# Substitutions in an antibody Fv against a WH1 domain-containing protein

The target, a WH1 domain-containing protein: MSSICQARATVMIYDDGSKKWLPAGTGPQAFSRVQIFHNPSNNAFRIVGRKMQTDQQVVINCPIVKGLKYNQATPNFHQWRDSRQVWGLNFGSKEDAALFANGMAHALDVINSMNDKPLQVRKHLVCCR

The starting Fv (numbered sequentially per chain, with H: for heavy, L: for light and target residues unprefixed): VH: QVQLQESGPGLVKPSETLSLTCTVSGFSLTNEYLHWVRQAPGKGLEWLGVIFGGTSTIYNTPFTSRLTISVDTSKNQFSLKLSSVTAADTAVYYCARQEGASEFHWGQGTLVTVSS VL: EIVLTQSPDFQSVTPKEKVTITCRASQSVFDFLHWYQQKPDQSPKLLIKHASILLSGIPSRFSGSGSGTDFTLTINSLEAEDAATYYCQQFLQLPLTFGQGTKLEIK

In silico complex, binder last:
């Protein structure tokens, strides 16, 4: 399992009920280090974010799945949905935003090219571990 | 060109509600952090709070019971209401737009004096 | 809350001298620190973002350094127009906080 990119962003979850973007995790809203991890043995990718604070709370841990639509809503705010909720990243710079978008594009290119073999393990799409 | 301009009464009586608006141009109010900051005469800068996505607010702890920040997208405005003011709330009030996650674009500021 | 402490509070300086202003954070803010200049009756003006990145249009005599908890703003050859109050600000987390300010005057 290796990191293929990292960027700094505040991690947000959209709450449909209140129509609000909320900070992911608990405690004060803070920047997180958000990484894309690649497992070369099965070509699985996931997004993991940890708050840049002493407890390094994990605020996002989501697999990247085939067909994920990564929307660059603004140059600094990107979003996508999984089966449970809509995620948002508010990047600290446009350079970080572009870096992460390129990493997502690479991960999705790899995942989408895997049409020849079914995935070996399926688990819940679990966000925020 | 991004511009922000504060407006509102310059004098407010103690115990009343301070109400300001910030009129913006050159950017959309959606998906931006919109802040209020104040500066008491001769003193430093104090962050009051922020609104994101037109509805999501976070207020600095001393103000959580008195402060309301809201957005009116039809008027390209966002507003501050601070209830139950005292002389300690006398300050220059700034609105600001946070471009991305780092850079502030500041309004010119407006002095509000709380006096009986 | 992250407290920022600046030093000195006030300094009277001669033109052409080097000026150093420090900002110490109560916990690490990495490089999530800005420096502002504020002249009387004006809004704050961003000089340096992310601890060390000089904004376009700011004279090269200004520089910033540091990371973590200890930060420095340097004015390498002070000019008369640099008389102002300088603030550091962290943006790692909410609430956003500012240093108490450093006022520079020209002798």
């Amino acid at each position: 399992m290796s990191s293929i990119c990292q960027a700094r962003a505040t991690v947000m979850i959209y709450d449909d009920g209140s129509k609000k973007w909320l900070p992911a995790g608990t405690g004060p809203q803070a920047f997180s280090r958000v990484q894309i991890f690649h497992n070369p043995s099965n070509n699985a990718f996931r997004i993991v974010g940890r708050k840049m604070q002493t407890d390094q709370q994990v605020v996002i841990n989501c697999p990247i799945v085939k067909g994920l639509k990564y929307n660059q809503a603004t140059p600094n705010f990107h979003q996508w949905r999984d089966s449970r909720q809509v995620w948002g990243l508010n990047f600290g710079s446009k350079e970080d935003a572009a870096l992460f978008a390129n990493g997502m594009a690479h991960a999705l290119d790899v995942i989408n090219s895997m049409n020849d073999k079914p995935l070996q393990v399926r688990k819940h799409l679990v966000c925020c571990r | 060109q991004v511009q922000l301009q504060e407006s509102g009464p310059g004098l407010v009586k103690p115990s009343e509600t301070l109400s300001l608006t910030c009129t913006v141009s050159g950017f959309s109010l959606t998906n931006e952090y919109l802040h209020w900051v104040r500066q008491a005469p001769g003193k430093g800068l104090e962050w009051l709070g922020v609104i994101f996505g037109g509805t999501s607010t976070i207020y600095n702890t001393p103000f959580t019971s008195r402060l309301t920040i809201s957005v009116d997208t039809s008027k390209n405005q966002f507003s501050l209401k601070l209830s139950s003011v005292t002389a300690a709330d006398t300050a220059v009030y700034y609105c600001a737009r946070q471009e991305g996650a780092s850079e502030f674009h500041w309004g010119q500021g407006t002095l509000v004096t709380v006096s009986s | 809350e992250i407290v920022l402490t600046q030093s000195p509070d006030f300094q009277s300086v001669t033109p052409k001298e080097k000026v150093t202003i420090t900002c110490r954070a109560s916990q690490s803010v990495f490089d999530f620190l800005h420096w502002y200049q504020q002249k009387p009756d004006q809004s704050p003006k961003l000089l340096i973002k992310h601890a060390s990145i000089l904004l376009s249009g700011i004279p090269s005599r200004f520089s910033g350094s540091g990371s973590g908890t200890d930060f420095t703003l340097t004015i390498n050859s002070l000019e008369a127009e640099d008389a102002a109050t300088y603030y550091c600000q962290q943006f790692l987390q909410l609430p956003l906080t500012f240093g108490q300010g450093t006022k520079l005057e020209i002798k």

Nothing was measured in the lab: all structures and effects on binding are predictions.

## 1. H:F52N

H:F52, in CDR-H2, rested against W21 and F77, two aromatic residues on the target's strands. Introducing H:F52N was predicted to lower binding. Asparagine only grazed M12 and W21, and H:T55 lost its hydrogen bond to the K19 backbone. A small amide was probably a poor match for this hydrophobic surface. The starting Fv remained the template, the best design so far and the basis for the next.

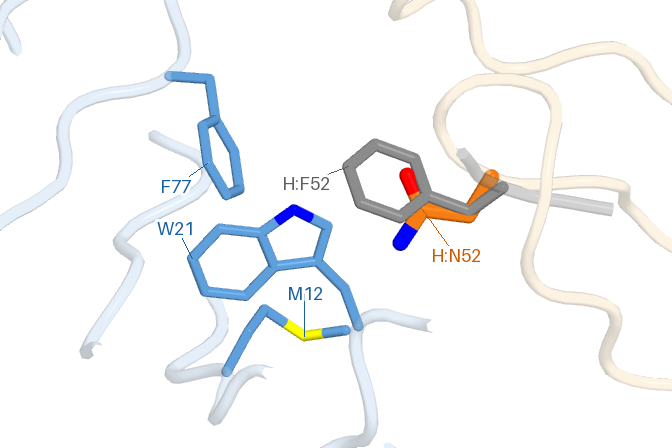
H:F52N with M12, W21 and F77, showing the old side chain in gray, the new one in orange and target residues in blue. Only one of the repeated predictions is pictured each time, with dashes for its possible hydrogen bonds; the discussion ignores those that don't recur across predictions.

## 2. H:Y33L

In CDR-H1, H:Y33 hydrogen-bonded to Q29 and lay against N90. The H:Y33L variant was predicted to engage the target far less strongly than the template did. It gave no reliable bound structure, so the cause is uncertain, but leucine could supply neither the hydroxyl nor the flat ring of tyrosine.

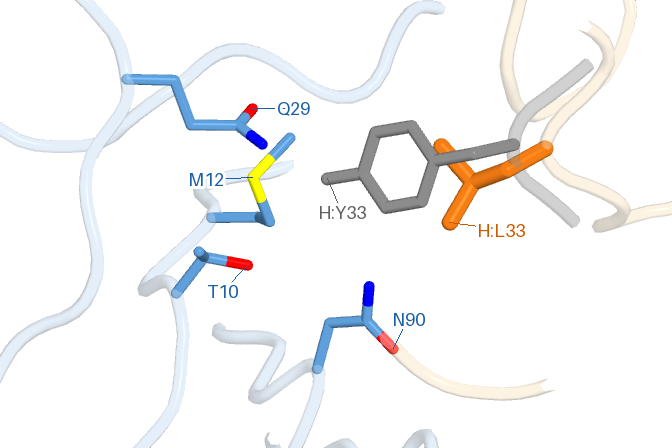
H:Y33L with target residues T10, M12, Q29 and N90.

## 3. L:F32Y

L:F32, in CDR-L1, sat among R8, F31 and M52. The computed call on L:F32Y was much worse binding. The Fv could no longer be placed with confidence. Since tyrosine adds only a hydroxyl, the site may have lacked room for that group or a partner to satisfy it.

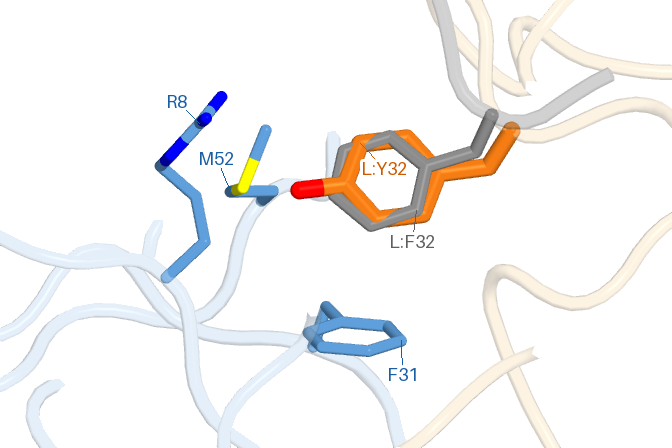
L:F32Y with target residues R8, F31 and M52.

## 4. H:S56N

H:S56, in CDR-H2, hydrogen-bonded to the backbone of W21. The modelled interaction between the target and the H:S56N variant suffered. Asparagine merely brushed K20 and W21, while H:F52 lost its packing against W21 and F77 and H:T55 lost its bond to K19. A new contact between L:L92 and M52 did not compensate. The larger side chain likely kept the loop from seating closely on the strand.

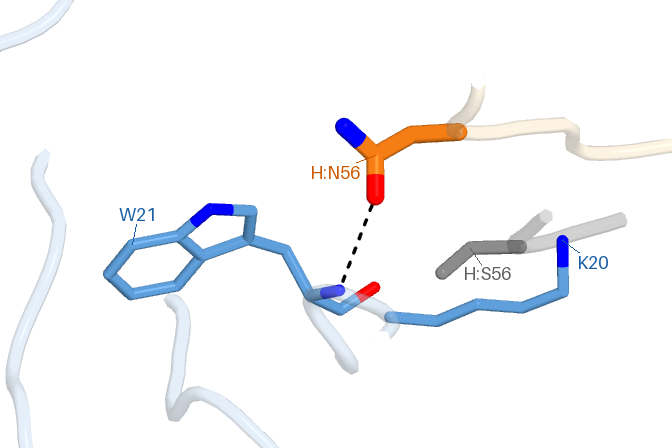
H:S56N with target residues K20 and W21.

## 5. L:L94S

L:L94, in CDR-L3, held Q29 through both packing and a backbone-to-backbone hydrogen bond. Here L:L94S lowered predicted binding. Serine kept that bond and added another to the Q29 backbone, but the packing disappeared, as did the contacts of H:A101 and L:F91 with F31. The extra hydrogen bond was apparently worth less than the lost packing.

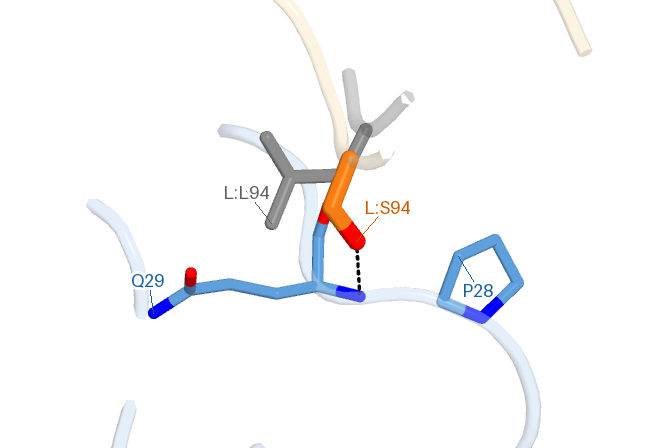
L:L94S with target residues P28 and Q29.

## 6. H:F52I

This design put a branched aliphatic group in place of the H:F52 ring that met W21 and F77. Introducing H:F52I was expected to weaken binding. Isoleucine reached neither aromatic residue and made only glancing contact with Q29. Together with H:F52N, this suggested that the ring's shape and reach mattered beyond simple hydrophobicity.

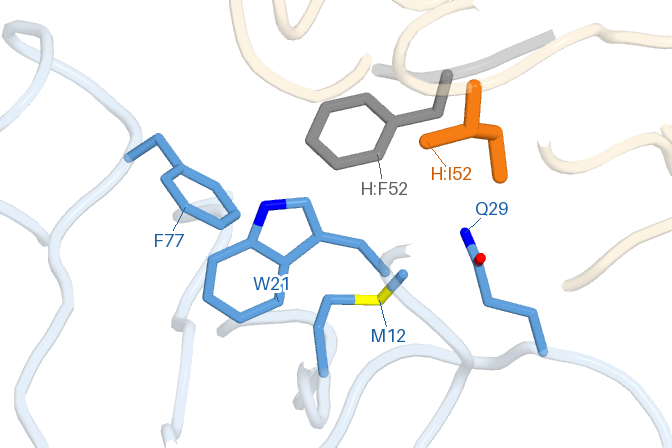
H:F52I with target residues M12, W21, Q29 and F77.

## 7. L:F30D

L:F30, in CDR-L1, leaned on M52 in a target loop. In the model, the L:F30D variant engaged the target less strongly than the template did. Aspartate still touched M52 and formed a salt bridge with R8, and L:L92 also reached M52, but L:Q93 lost its hydrogen bond to Q53. With L:D31 already paired to R8, a second carboxylate may not have repaid the cost of shedding its water.

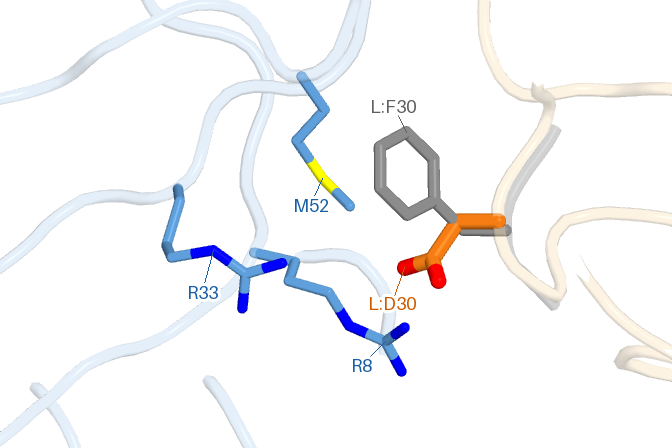
L:F30D with target residues R8, R33 and M52.

## 8. L:Q93N

L:Q93, in CDR-L3, lay against A30 and hydrogen-bonded to Q53. For L:Q93N, the prediction was far worse binding. Asparagine, one methylene shorter, kept the Q53 bond but lost A30, while H:Y33 gained packing against Q29. Glutamine's length probably let it serve both partners, although that only partly explains so large a drop.

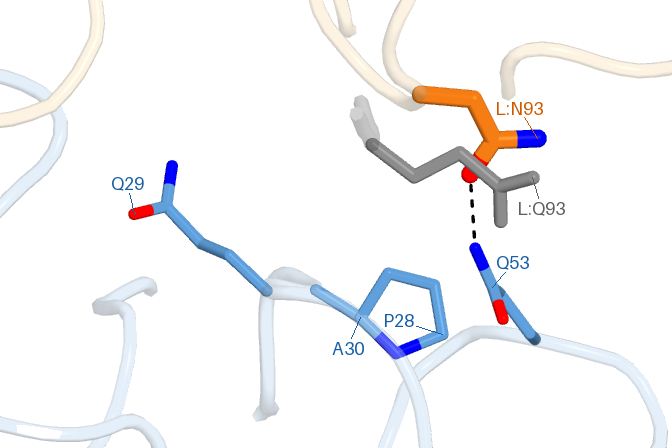
L:Q93N with target residues P28, Q29, A30 and Q53.

## 9. L:D31S

L:D31, in CDR-L1, formed a salt bridge with R8 on a target strand. The predicted interaction with the L:D31S variant suffered badly. No dependable complex emerged. Serine has no charge to offer arginine, so the salt bridge had plausibly been an anchor for the light chain.

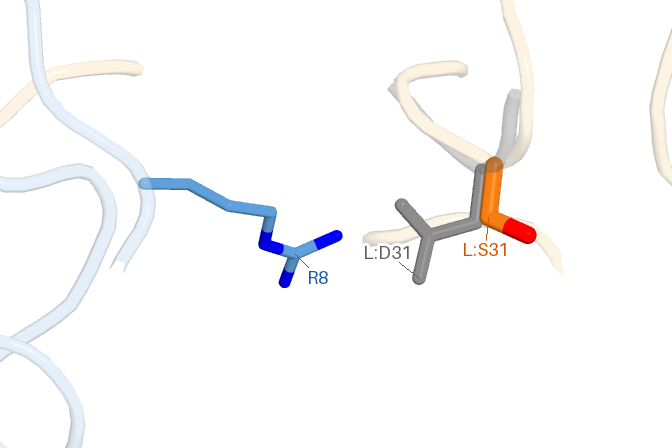
L:D31S, overlaid on the template's pose, with target residue R8.

## 10. L:F91G

The ring of L:F91, in CDR-L3, contacted the target's F31. Here L:F91G raised predicted binding, and this design became the template. Glycine hardly touched F31, but H:A101 gained a backbone-to-backbone hydrogen bond with G92 and L:L92 settled against M52. Removing the bulky ring may have let the surrounding loops fit more closely.

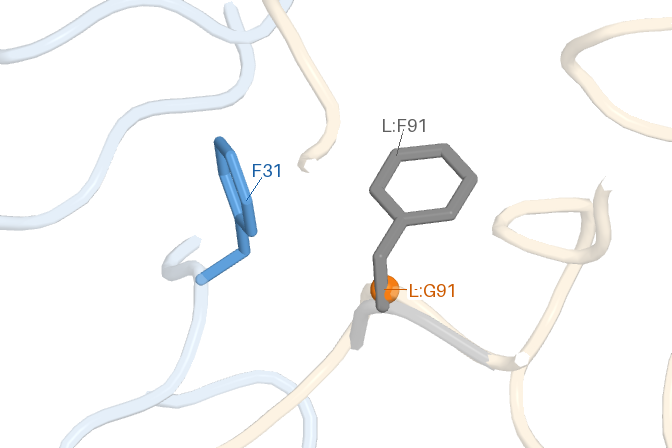
L:F91G with target residue F31.

## 11. H:I58A and L:D31N

H:I58, in CDR-H2, packed against Q29, and L:D31 paired with R8. Introducing H:I58A and L:D31N together was predicted to lower binding sharply. The bound arrangement was too uncertain to interpret. Losing the charge would fit the result for L:D31S, but the shortened side chain beside Q29 could also have contributed.

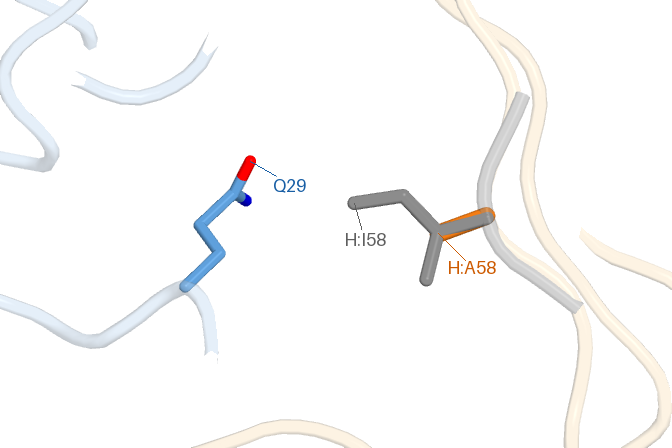
H:I58A, overlaid on the template's pose, with target residue Q29.

## 12. H:S56I

This substitution removed the H:S56 hydroxyl that bonded to the W21 backbone. The H:S56I variant was computed to engage the target much less strongly than the template did. Isoleucine packed against W21 instead, and the bond from H:T55 to K19 was lost, although L:Q27 gained one to Q53. Nonpolar bulk seemed unable to replace a short polar link to the strand.

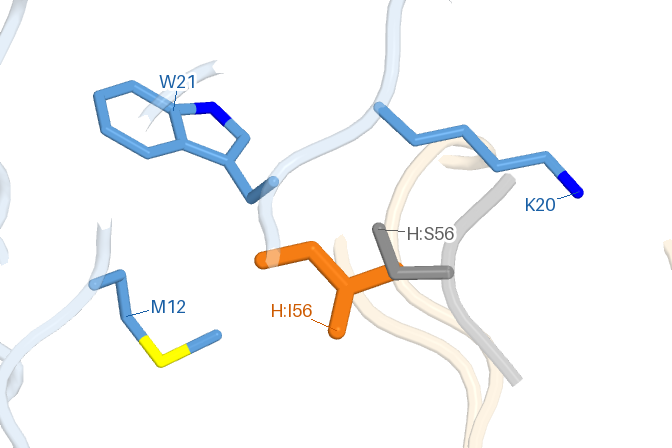
H:S56I with target residues M12, K20 and W21.

## 13. H:E103L

H:E103, in CDR-H3, had no persistent contact with the target. The computed call on H:E103L was better binding, so it joined L:F91G in the template. Leucine made no lasting contact either, and the interface does not explain the gain. An indirect effect on loop shape or charge is possible.

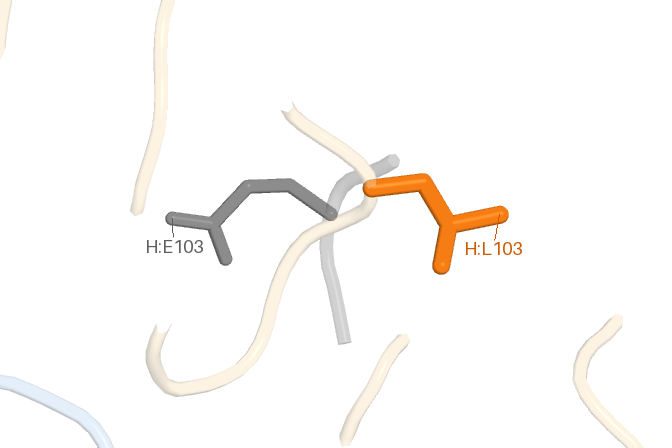
H:E103L, with no target residue near enough to be drawn.

## 14. H:A101T

H:A101, also in CDR-H3, touched F31 and shared a backbone hydrogen bond with G92. With H:A101T, the modelled interaction suffered. Threonine kept the F31 contact but lost the bond to G92, perhaps because its branched side chain held the two backbones apart.

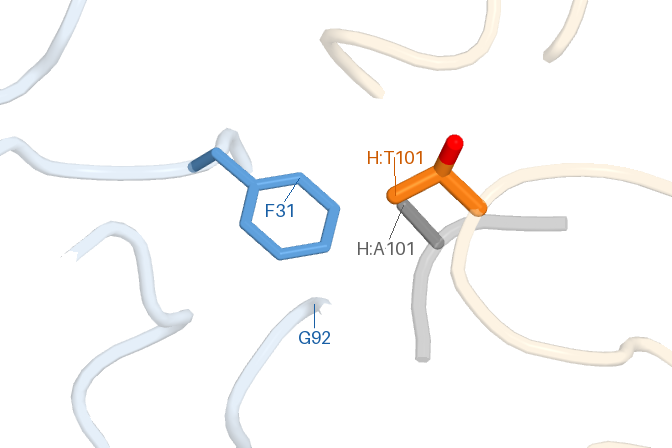
H:A101T with target residues F31 and G92.

## 15. H:S56Q and L:F32L

H:S56 bonded to the W21 backbone, while L:F32 contacted R8, F31 and M52. Here H:S56Q with L:F32L greatly lowered predicted binding. Glutamine skimmed M12 and the stretch from K20 to P23 without making serine's bond, and leucine retained only F31. Both sites lost interactions, so neither substitution can be blamed alone.

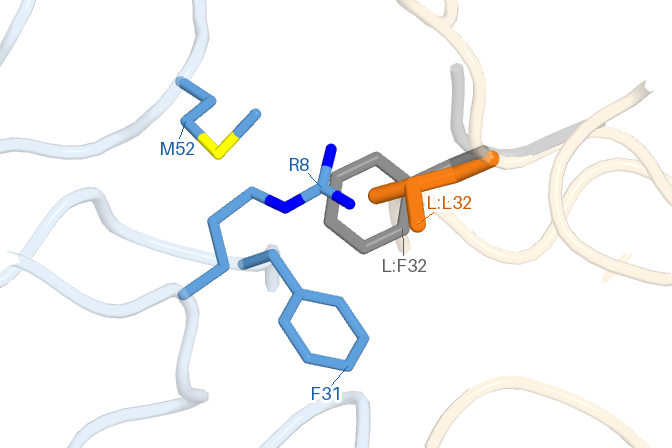
L:F32L with target residues R8, F31 and M52.

## 16. H:N31F and L:F30H

H:N31, in CDR-H1, touched F77, and L:F30 rested on M52. Introducing H:N31F and L:F30H was predicted to raise binding, and both entered the template. The new H:F31 ring spread across W21, A73, T74 and F77. L:H30 kept the M52 packing and added a hydrogen bond to that residue's backbone. Broader aromatic coverage and the added polar bond could each have helped, but neither substitution was tried alone.

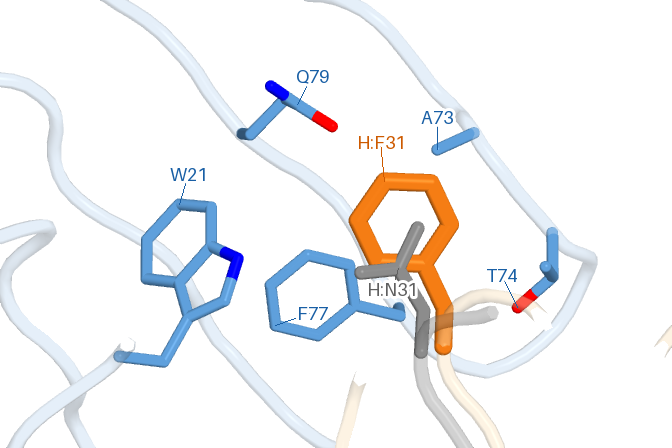
H:N31F with target residues W21, A73, T74, F77 and Q79.

## 17. L:F32W and L:L92T

L:F32 lay among R8, F31 and M52, while the backbone of L:L92, in CDR-L3, bonded to that of F31. The variant carrying L:F32W and L:L92T was predicted to engage the target far less strongly than the template did. Threonine preserved the backbone bond, and tryptophan kept R8 and F31 but traded M52 for G92.

The heavy chain's contacts changed too. H:F31 exchanged T74 for Q79 and H:S56 gained packing against W21, while H:Y33 lost a hydrogen bond to T10 and H:F52 lost contact with M12. The larger ring may have shifted the whole Fv, though a contribution from L:L92T cannot be excluded.

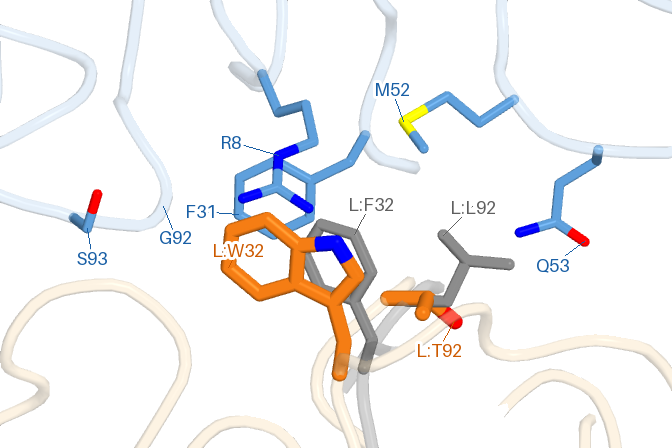
L:F32W and L:L92T with target residues R8, F31, M52, Q53, G92 and S93.

## What this target wants from a binder

The best design was number 16, which carried H:N31F, H:E103L, L:F30H and L:F91G. Its predicted binding was far better than that of the starting Fv, and its interface was modelled with confidence.

Its sequence: VH: QVQLQESGPGLVKPSETLSLTCTVSGFSLTFEYLHWVRQAPGKGLEWLGVIFGGTSTIYNTPFTSRLTISVDTSKNQFSLKLSSVTAADTAVYYCARQEGASLFHWGQGTLVTVSS VL: EIVLTQSPDFQSVTPKEKVTITCRASQSVHDFLHWYQQKPDQSPKLLIKHASILLSGIPSRFSGSGSGTDFTLTINSLEAEDAATYYCQQGLQLPLTFGQGTKLEIK

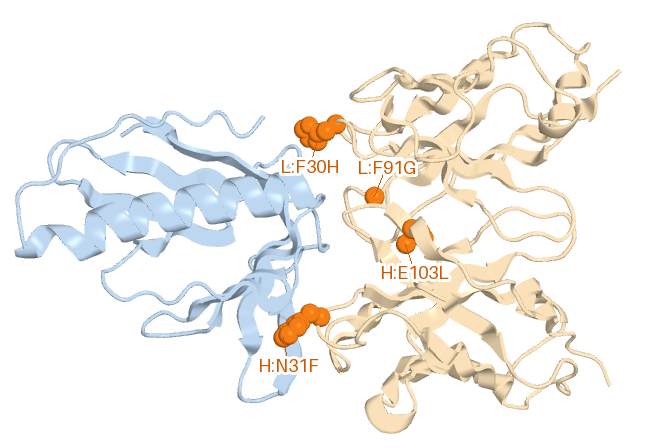
The whole final complex, with the target in pale blue, the binder in pale orange and side chains that differ from the start as orange spheres.

On the heavy chain, the predictions favor aromatic rings against the W21 and F77 surface: phenylalanine at H:52 and, on the evidence of a paired substitution, at H:31. They also favor H:Y33 for hydrogen bonds to T10 and Q29, and small residues where the Fv meets the target's backbone, namely H:S56 at W21 and H:A101 at G92. Leucine is preferred to glutamate at H:103, for reasons the contacts do not reveal.

On the light chain, they favor a negative charge at L:31 for R8 and phenylalanine at L:32 among R8, F31 and M52. Histidine at L:30 appears to suit M52. CDR-L3 follows the target loop from Q29 to F31 using backbone bonds from L:92 and L:94, and it fared best with glycine at L:91, the full length of glutamine at L:93 and leucine at L:94.

The predictions argue against enlarging H:S56 or H:A101, removing the rings of H:Y33 or H:F52, neutralizing L:D31, placing a second acid at L:30, or replacing L:F32 even with another aromatic residue.